Mutating a nanobody against ribosomal silencing factor RsfS

The target is RsfS from Actinomycetes: MSLPDATSQLASLVARAAHDRGGINPVLVDVTSKLALSDAFVVVSAPTDRQVRAIAEDIMDRIWAEHQRRPTHIEGRAEGTWVLLDYSELLVHVLSEDEREYYALERLWGDCPAVPIGVDTDEARAAAAERAAAHGVEASQ

The binder is a nanobody (VHH) that starts as: QLQLVESGGGLVQAGGSMRLSCAASRNFKYYRLGWHRQAPGKQRELVAKIIRTSTDYADSVKGRFTISRDNTKNTVYLQMNSLKVEDTAVYYCAALDVLTMREYWGQGTQVTVSS

Predicted starting complex, target first:
């Protein structure tokens, strides 16, 4: 079973925002088969509290720019060692590297589908750009 | 290990009111909390959920049911007004620890609405 298209699209936007700010190993986990109060979450990390906060802010800015949505709930924004952004259909965890190892969220990945999303997003974008170049400059205008 | 214990269920006449309580064995500050119900022969469904002060409801209960929480008592409530026979179900309290992504369930409390 796959996640709804809207949830997958939101997760891809999160991964792109995180990657552009130096986020490490963004992963999307589909928990629809295990959890009643969540469908999916993204986890991404960064080396410092300042980078964690910067990634979280950029995620919120991009979701606002594209979808005019704010998180229903934010935890840890000021401290920056772990920031949770709750977008209802998607929970977004931005953690320091140390906090990511400590919480070991990967235990939830046992029998749940998990997808590295930053790499797939970048490859898809690169492939699309190569395709556009092969069809000539500004073919999509 | 979080334990959840529901109380307040029972028999009520249609049009009546009832308040369910769910006591948690420890602080649930970081938990997404919810009430679910399962009528005989039906799948369990979400009734209401709350994170901090943000609430969301199933369409079938909007305007009639209210979820709330008291963090000092580690208790989540479901106020049910204008009850209908179709509200008859076992009601379950659920809590998702959003830090660990672990979900906990109570054993349920029966609500029976008679016409």
């Amino acid at each position: 079973m796959s996640l709804p298209d809207a949830t997958s699209q939101l997760a891809s936007l999160v991964a792109r925002a995180a990657h552009d700010r130096g986020g490490i190993n963004p992963v999307l986990v589909d928990v629809t088969s295990k959890l009643a109060l969540s469908d999916a979450f993204v986890v991404v990390s960064a080396p410092t509290d300042r980078q964690v906060r910067a990634i979280a802010e950029d995620i919120m800015d991009r979701i606002w720019a594209e979808h005019q949505r704010r998180p229903t709930h934010i935890e840890g924004r000021a401290e920056g060692t772990w920031v949770l952004l709750d977008y209802s259909e998607l929970l977004v965890h931005v953690l320091s590297e140390d906090e990511r190892e400590y919480y070991a969220l990967e235990r939830l990945w046992g029998d749940c589908p998990a997808v590295p999303i930053g790499v797939d997003t970048d490859e898809a974008r690169a492939a699309a750009a190569e395709r556009a170049a092969a069809h000539g400059v500004e073919a999509s205008q | 290990q979080l334990q959840l214990v529901e109380s307040g269920g029972g028999l009520v006449q249609a049009g009546g009111s009832m308040r369910l309580s769910c006591a948690a064995s420890r602080n649930f500050k970081y938990y997404r909390l919810g009430w679910h119900r399962q009528a005989p022969g039906k799948q369990r469904e979400l009734v209401a959920k709350i994170i901090r002060t943000s609430t969301d409801y199933a369409d079938s209960v909007k305007g009639r049911f209210t979820i709330s929480r008291d963090n000092t008592k580690n208790t989540v409530y479901l106020q049910m007004n204008s009850l209908k026979v179709e509200d008859t179900a076992v009601y379950y309290c659920a809590a998702l620890d959003v830090l660990t992504m672990r979900e906990y369930w109570g054993q349920g409390t029966q609500v029976t609405v008679s016409s």

Residues are numbered sequentially along each chain, not by an antibody scheme. The site on the target spans strands carrying hydrophobic F41, W82, L84 and L91 alongside polar T72, H73, E75, D86 and H93. It also takes in the loop from K34 to S38, loop residue S88, and helical L105 and W109.

At the start, the binder's CDR1 reaches target L37, E75, D86 and L91, while CDR2 meets target H73. CDR3 lies across the strands and the L37 loop, and framework residues H36 and W105 rest against target A36.

All structures and outcomes here come from computation, with no experimental confirmation. Each candidate carries mutations in the binder and is compared with the baseline, the best design so far.

1. The candidate changes D to E at position 56, a CDR2 residue with no lasting target contact. Against the baseline, this is predicted to leave binding about unchanged. E56 also makes no lasting contact, which probably explains the indifference, although binder K49 now meets target L37 and binder L96 meets target S38. The mutation is not kept.

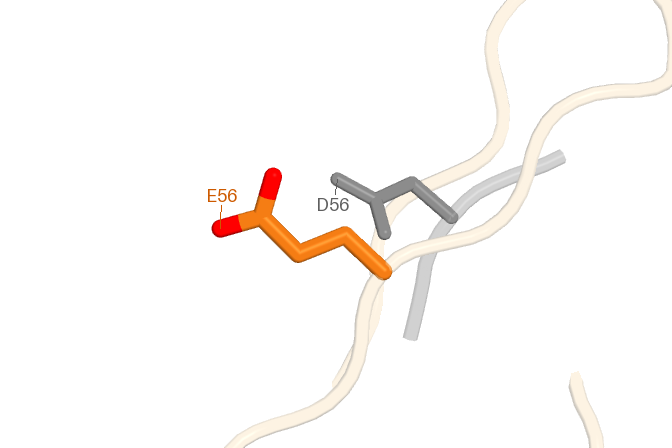
D to E at position 56, with the old side chain gray and the new one orange; target residues, blue in close-ups, are too distant to be drawn here. Each close-up shows one of several predicted models, with close polar atoms joined by dashes; the text follows the consensus of the predictions, so the two can differ.

2. The mutation is L to R at position 99 in CDR3, where leucine leans on target W82. Here the change raises predicted binding. Arginine keeps that contact, hydrogen-bonds to the W82 backbone and forms a salt bridge with target E75, while binder L96 gains contact with target S38. Its long stem and charged tip likely suit an aromatic ring beside an acid. R99 enters the baseline.

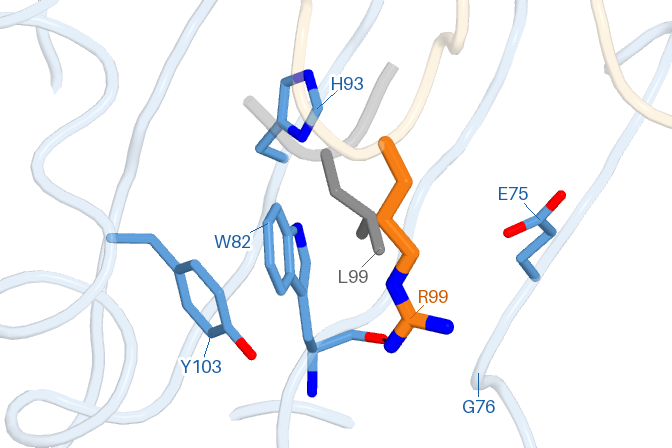
L to R at position 99, with target E75, G76, W82, H93 and Y103.

3. D to E at position 56 returns, together with M to L at position 101 in CDR3. D56 has no steady partner, whereas M101 nestles among target F41, L91, H93, L105 and W109, with a backbone hydrogen bond to W109. This variant probably binds far worse. E56 stays free, and L101 loses target L91, H93 and the hydrogen bond, suggesting that branched leucine fits this pocket poorly.

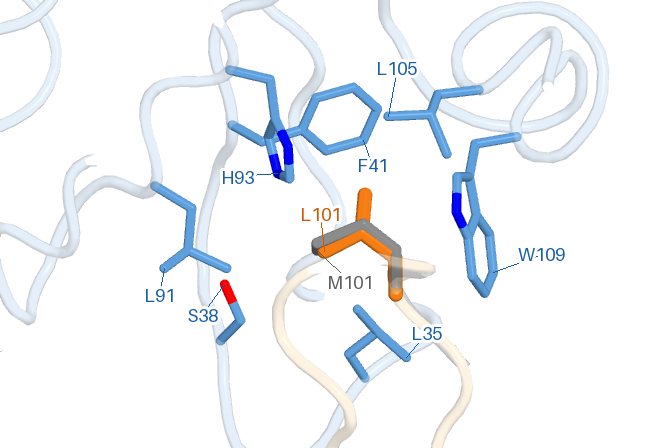
M to L at position 101, with target F41, L91, H93, L105 and W109.

4. This candidate combines R to L at position 32 in CDR1 with R to I at position 99. R32 forms a salt bridge with target D86, hydrogen-bonds to the backbone of target L37 and S88, and touches target L91; R99 engages target E75 and W82. In the model, the pair seems to hurt binding greatly. The binder docks differently, with L32 against target L35 and F41, and I99 against target R100, Y103 and A104. Losing the charged anchors may release the original orientation.

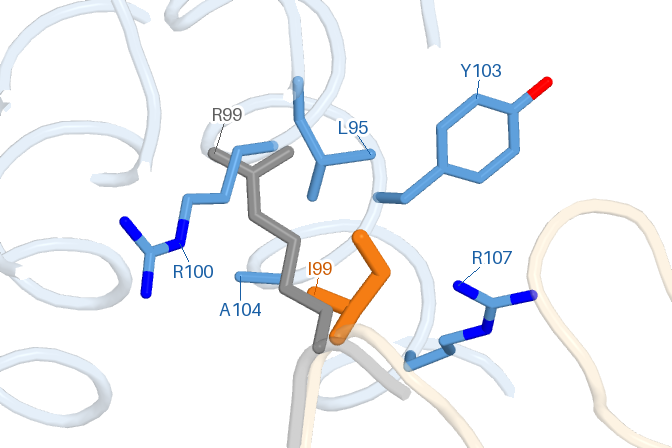
R to I at position 99, with the old binder overlaid on the new pose beside target R100, Y103 and A104.

5. Next come R to N at position 32 and R to M at position 99, replacing the partners of target D86 and E75. Following these mutations, the complex is predicted to be much less stable. N32 retains only contact with target L37, and M99 lies against target E75, W82 and L84 without polar bonds. Packing apparently cannot replace the salt bridges, though each mutation's share is unknown.

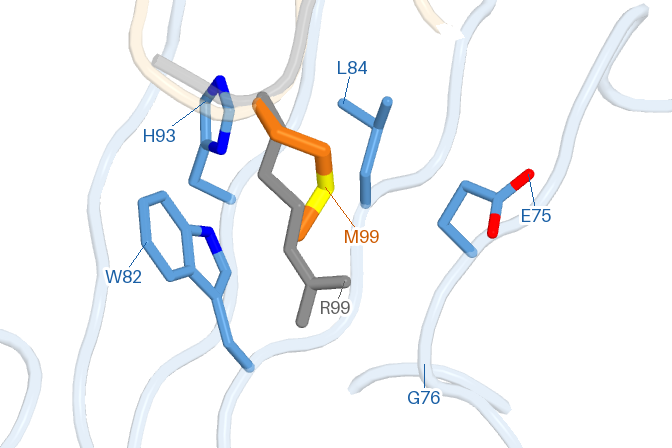
R to M at position 99, with target E75, W82 and L84.

6. R to N at position 52 in CDR2 accompanies M to Y at position 101. R52 touches and hydrogen-bonds to target H73, and M101 occupies the pocket around target F41. Against the baseline, the pair is predicted to give a far poorer binder. No reliable arrangement of the complex emerges, so crowding by the tyrosine ring is only a conjecture.

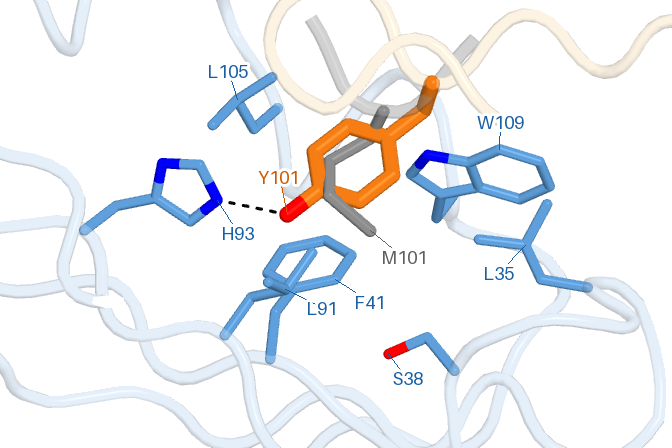
M to Y at position 101, with target F41, L91, H93, L105 and W109.

7. M to L at position 101 is now made alone, in the pocket of target F41, L91, H93, L105 and W109. Here the mutation sharply lowers predicted binding. Leucine reaches only F41 and W109, so methionine's longer, flexible chain probably fills the space better. This change would suffice to explain candidate 3.

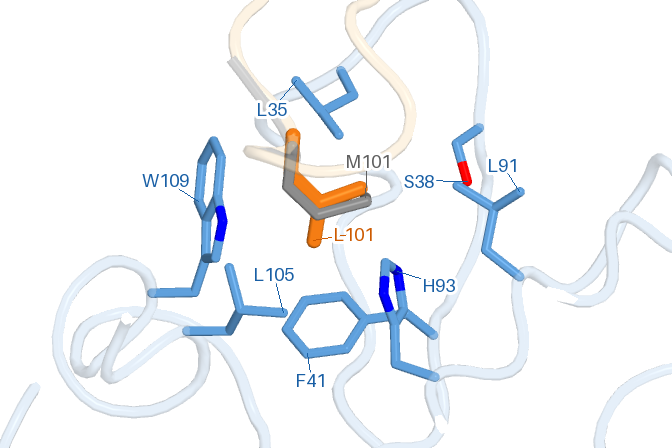
M to L at position 101, among target L35, F41, L91, H93 and W109.

8. R to N at position 32 is paired with A to E at position 95 in CDR3. R32 links target D86 to the nearby loop backbones, while A95 only grazes target L37. The variant is expected to bind far worse. N32 hydrogen-bonds to D86 but loses the salt bridge and backbone bonds, and E95 remains peripheral. New bonds from binder K49 to target L37 and S88 apparently do not compensate.

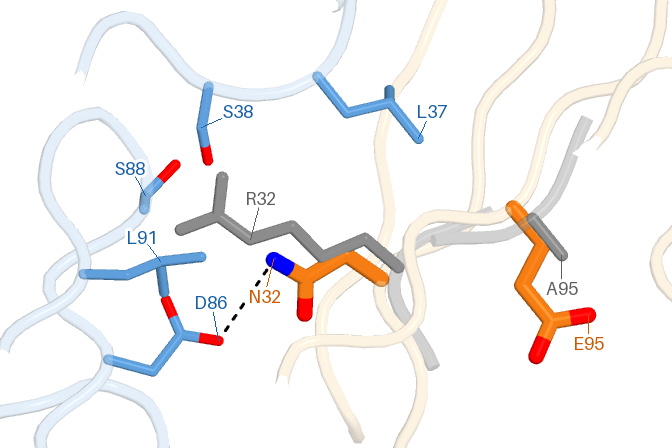
R to N at position 32 and A to E at position 95, with target L37, D86 and S88.

9. The mutations are R to K at position 32, opposite target D86, and V to P at position 98 in CDR3. V98 sits against target L84 and L91, with a backbone hydrogen bond to target H93. Together they seem to hurt modelled binding severely. P98 preserves valine's contacts, and K32 keeps the salt bridge but loses the bond to the target L37 backbone. That loss hints at lysine as the cause, without isolating it.

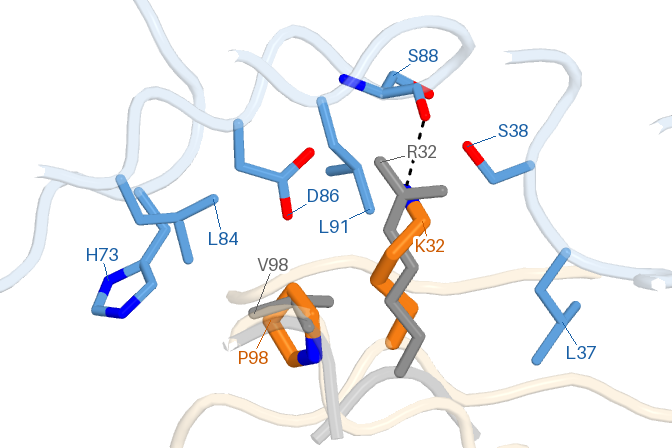
R to K at position 32 and V to P at position 98, with target L37, L84, D86, S88 and L91.

10. The candidate changes I to M at position 51 in CDR2, where isoleucine touches target S88. Following this mutation, the computed complex is less stable. M51 meets target H73 instead, binder R32 loses target L91, and binder L96 loses target S38. Branched isoleucine may support the neighbouring packing better.

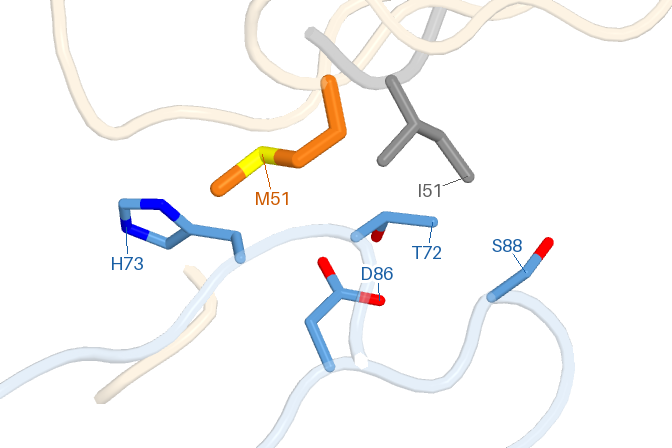
I to M at position 51, with target T72, H73, D86 and S88.

11. R to D at position 52 comes with V to P at position 98. R52 bonds to target H73, and V98 contacts target L84, L91 and H93. Against the baseline, the pair is predicted to make a better binder. D52 rests against target T72, and P98 keeps valine's contacts. Proline may stiffen CDR3, or the charge reversal may suit this edge of the site; the effects cannot be separated. Both mutations enter the baseline.

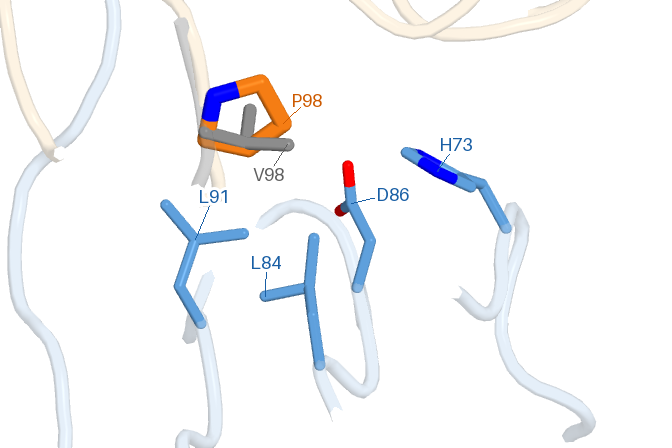
V to P at position 98, with target H73, L84, D86 and L91.

12. G to P at position 34 in CDR1 joins R to I at position 99. G34 brushes target L37, and R99 bonds to target E75 and W82. Here the mutations greatly lower predicted binding. The binder cannot be placed with confidence, so contacts offer no explanation. Proline might distort the backbone, and isoleucine cannot form a salt bridge.

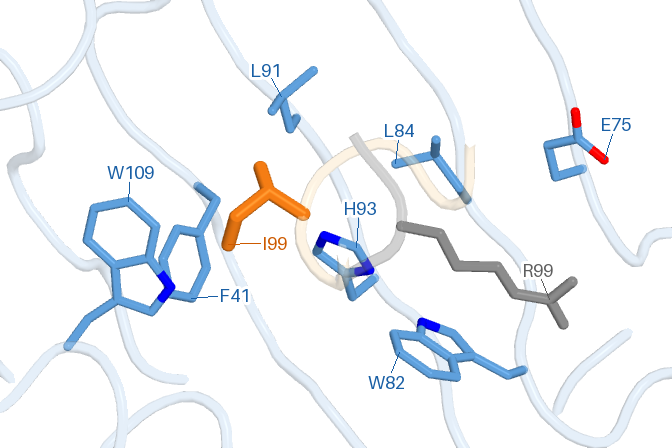
R to I at position 99, with target E75, W82, L84 and H93.

13. The mutation is R to Y at position 32, where arginine bonds to target D86 and the backbone of target L37 and S88. The tyrosine variant probably binds far worse. Y32 touches target L37 and L91 and hydrogen-bonds to D86, but a neutral hydroxyl seems a poor substitute for the charge and backbone bonds.

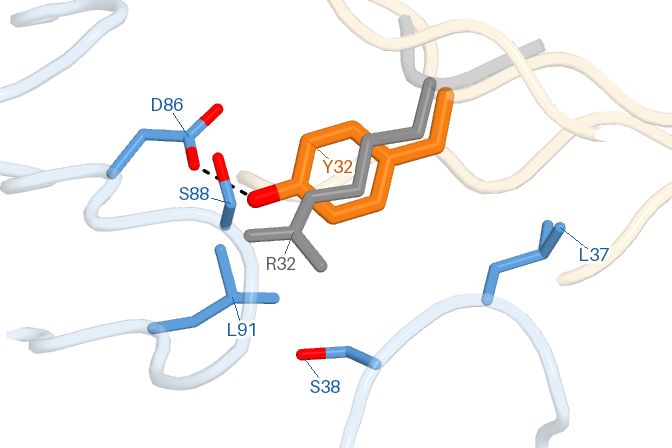
R to Y at position 32, with target L37, D86, S88 and L91.

14. G to E at position 34, at the fringe of target L37, accompanies R to M at position 99, the partner of target E75 and W82. The pair seems to hurt predicted binding badly. E34 presses against L37, M99 lacks arginine's polar bonds, and binder R32 and P98 both lose target L91. Crowding and the missing salt bridge may each contribute.

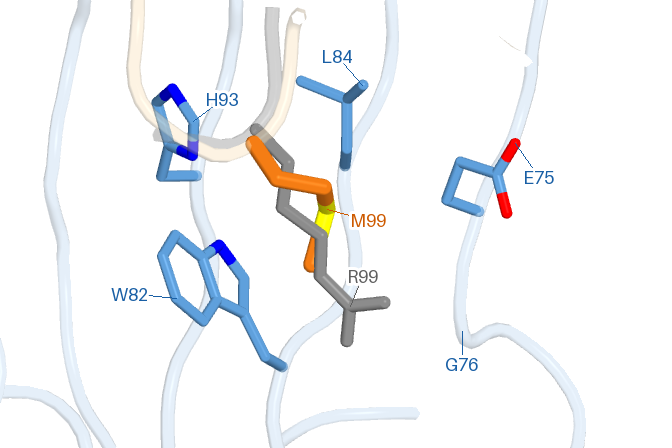
R to M at position 99, beside target E75, W82, L84 and H93.

15. R to L at position 32 is made alone, replacing the arginine that meets target L37, D86, S88 and L91. Following this change, the modelled complex is much less stable. Leucine touches L37 and S88 without polar bonds, and binder M101 loses target L105 and its bond to target W109. A hydrocarbon probably leaves the acid and backbone groups here unsatisfied.

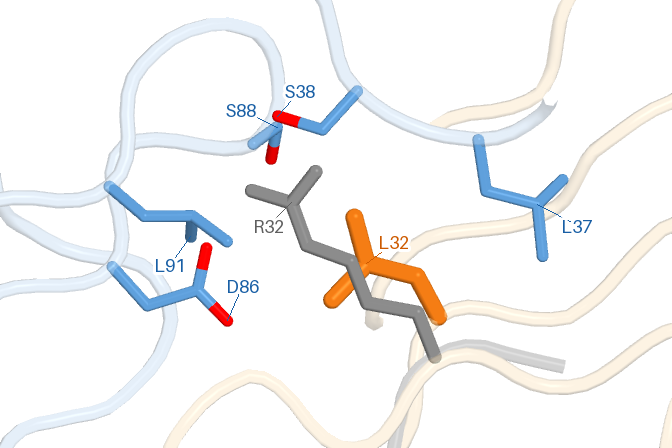
R to L at position 32, with target L37, D86, S88 and L91.

16. R to K at position 32 is also made alone, again replacing the link to target D86, L37 and S88. Against the baseline, it is predicted to leave a far poorer binder. Lysine retains the salt bridge, the packing and the S88 backbone bond, but not the L37 backbone bond. Charge thus appears insufficient: arginine's broad guanidinium group likely spans partners that a compact ammonium cannot.

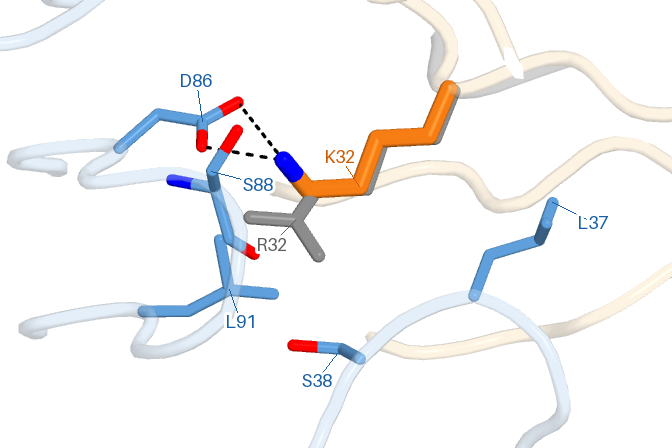
R to K at position 32, with target L37, D86, S88 and L91.

17. Y to G at position 30 in CDR1 is combined with D to E at position 52. Y30 lies against target H73, and D52 against target T72. Here the pair raises predicted binding. G30 scarcely reaches the target, while E52 touches T72 and H73 and hydrogen-bonds to H73. Binder H36 gains target L37 and binder I51 gains target T72, though M101 loses its bond to target W109. Removing the ring may admit the longer glutamate, but neither mutation is tested alone. Both are kept.

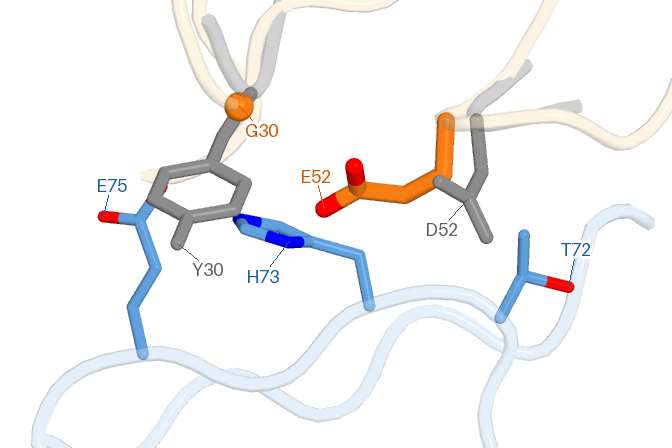
D to E at position 52 and Y to G at position 30, with target T72, H73 and E75.

The best design is candidate 17, which carries G30, E52, P98 and R99 and is predicted to bind far better than the start: QLQLVESGGGLVQAGGSMRLSCAASRNFKGYRLGWHRQAPGKQRELVAKIIETSTDYADSVKGRFTISRDNTKNTVYLQMNSLKVEDTAVYYCAALDPRTMREYWGQGTQVTVSS

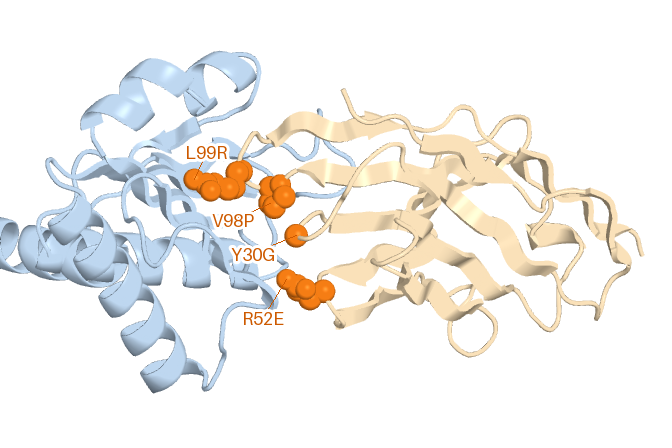
The whole final complex, with the target pale blue, the binder pale orange and side chains that differ from the start as orange spheres.

The predictions favor arginine at binder position 32, joining target D86 to the L37 and S88 backbones, and arginine at 99, pairing with target E75 beside W82. They favor methionine at 101 for the pocket around target F41 and W109. Binder H36, L96, E103 and W105 hold the target's L37 loop in the final model, though no candidate varies them.

With less certainty, because the evidence comes from paired mutations, the predictions favor proline at 98 over target L84 and L91, and glutamate at 52 beside target T72 and H73, together with glycine at 30. They argue against replacing R32, even with lysine, and against leucine at 101 or methionine at 51. Proline or glutamate at 34 and isoleucine or methionine at 99 also fare poorly, although only combinations test them.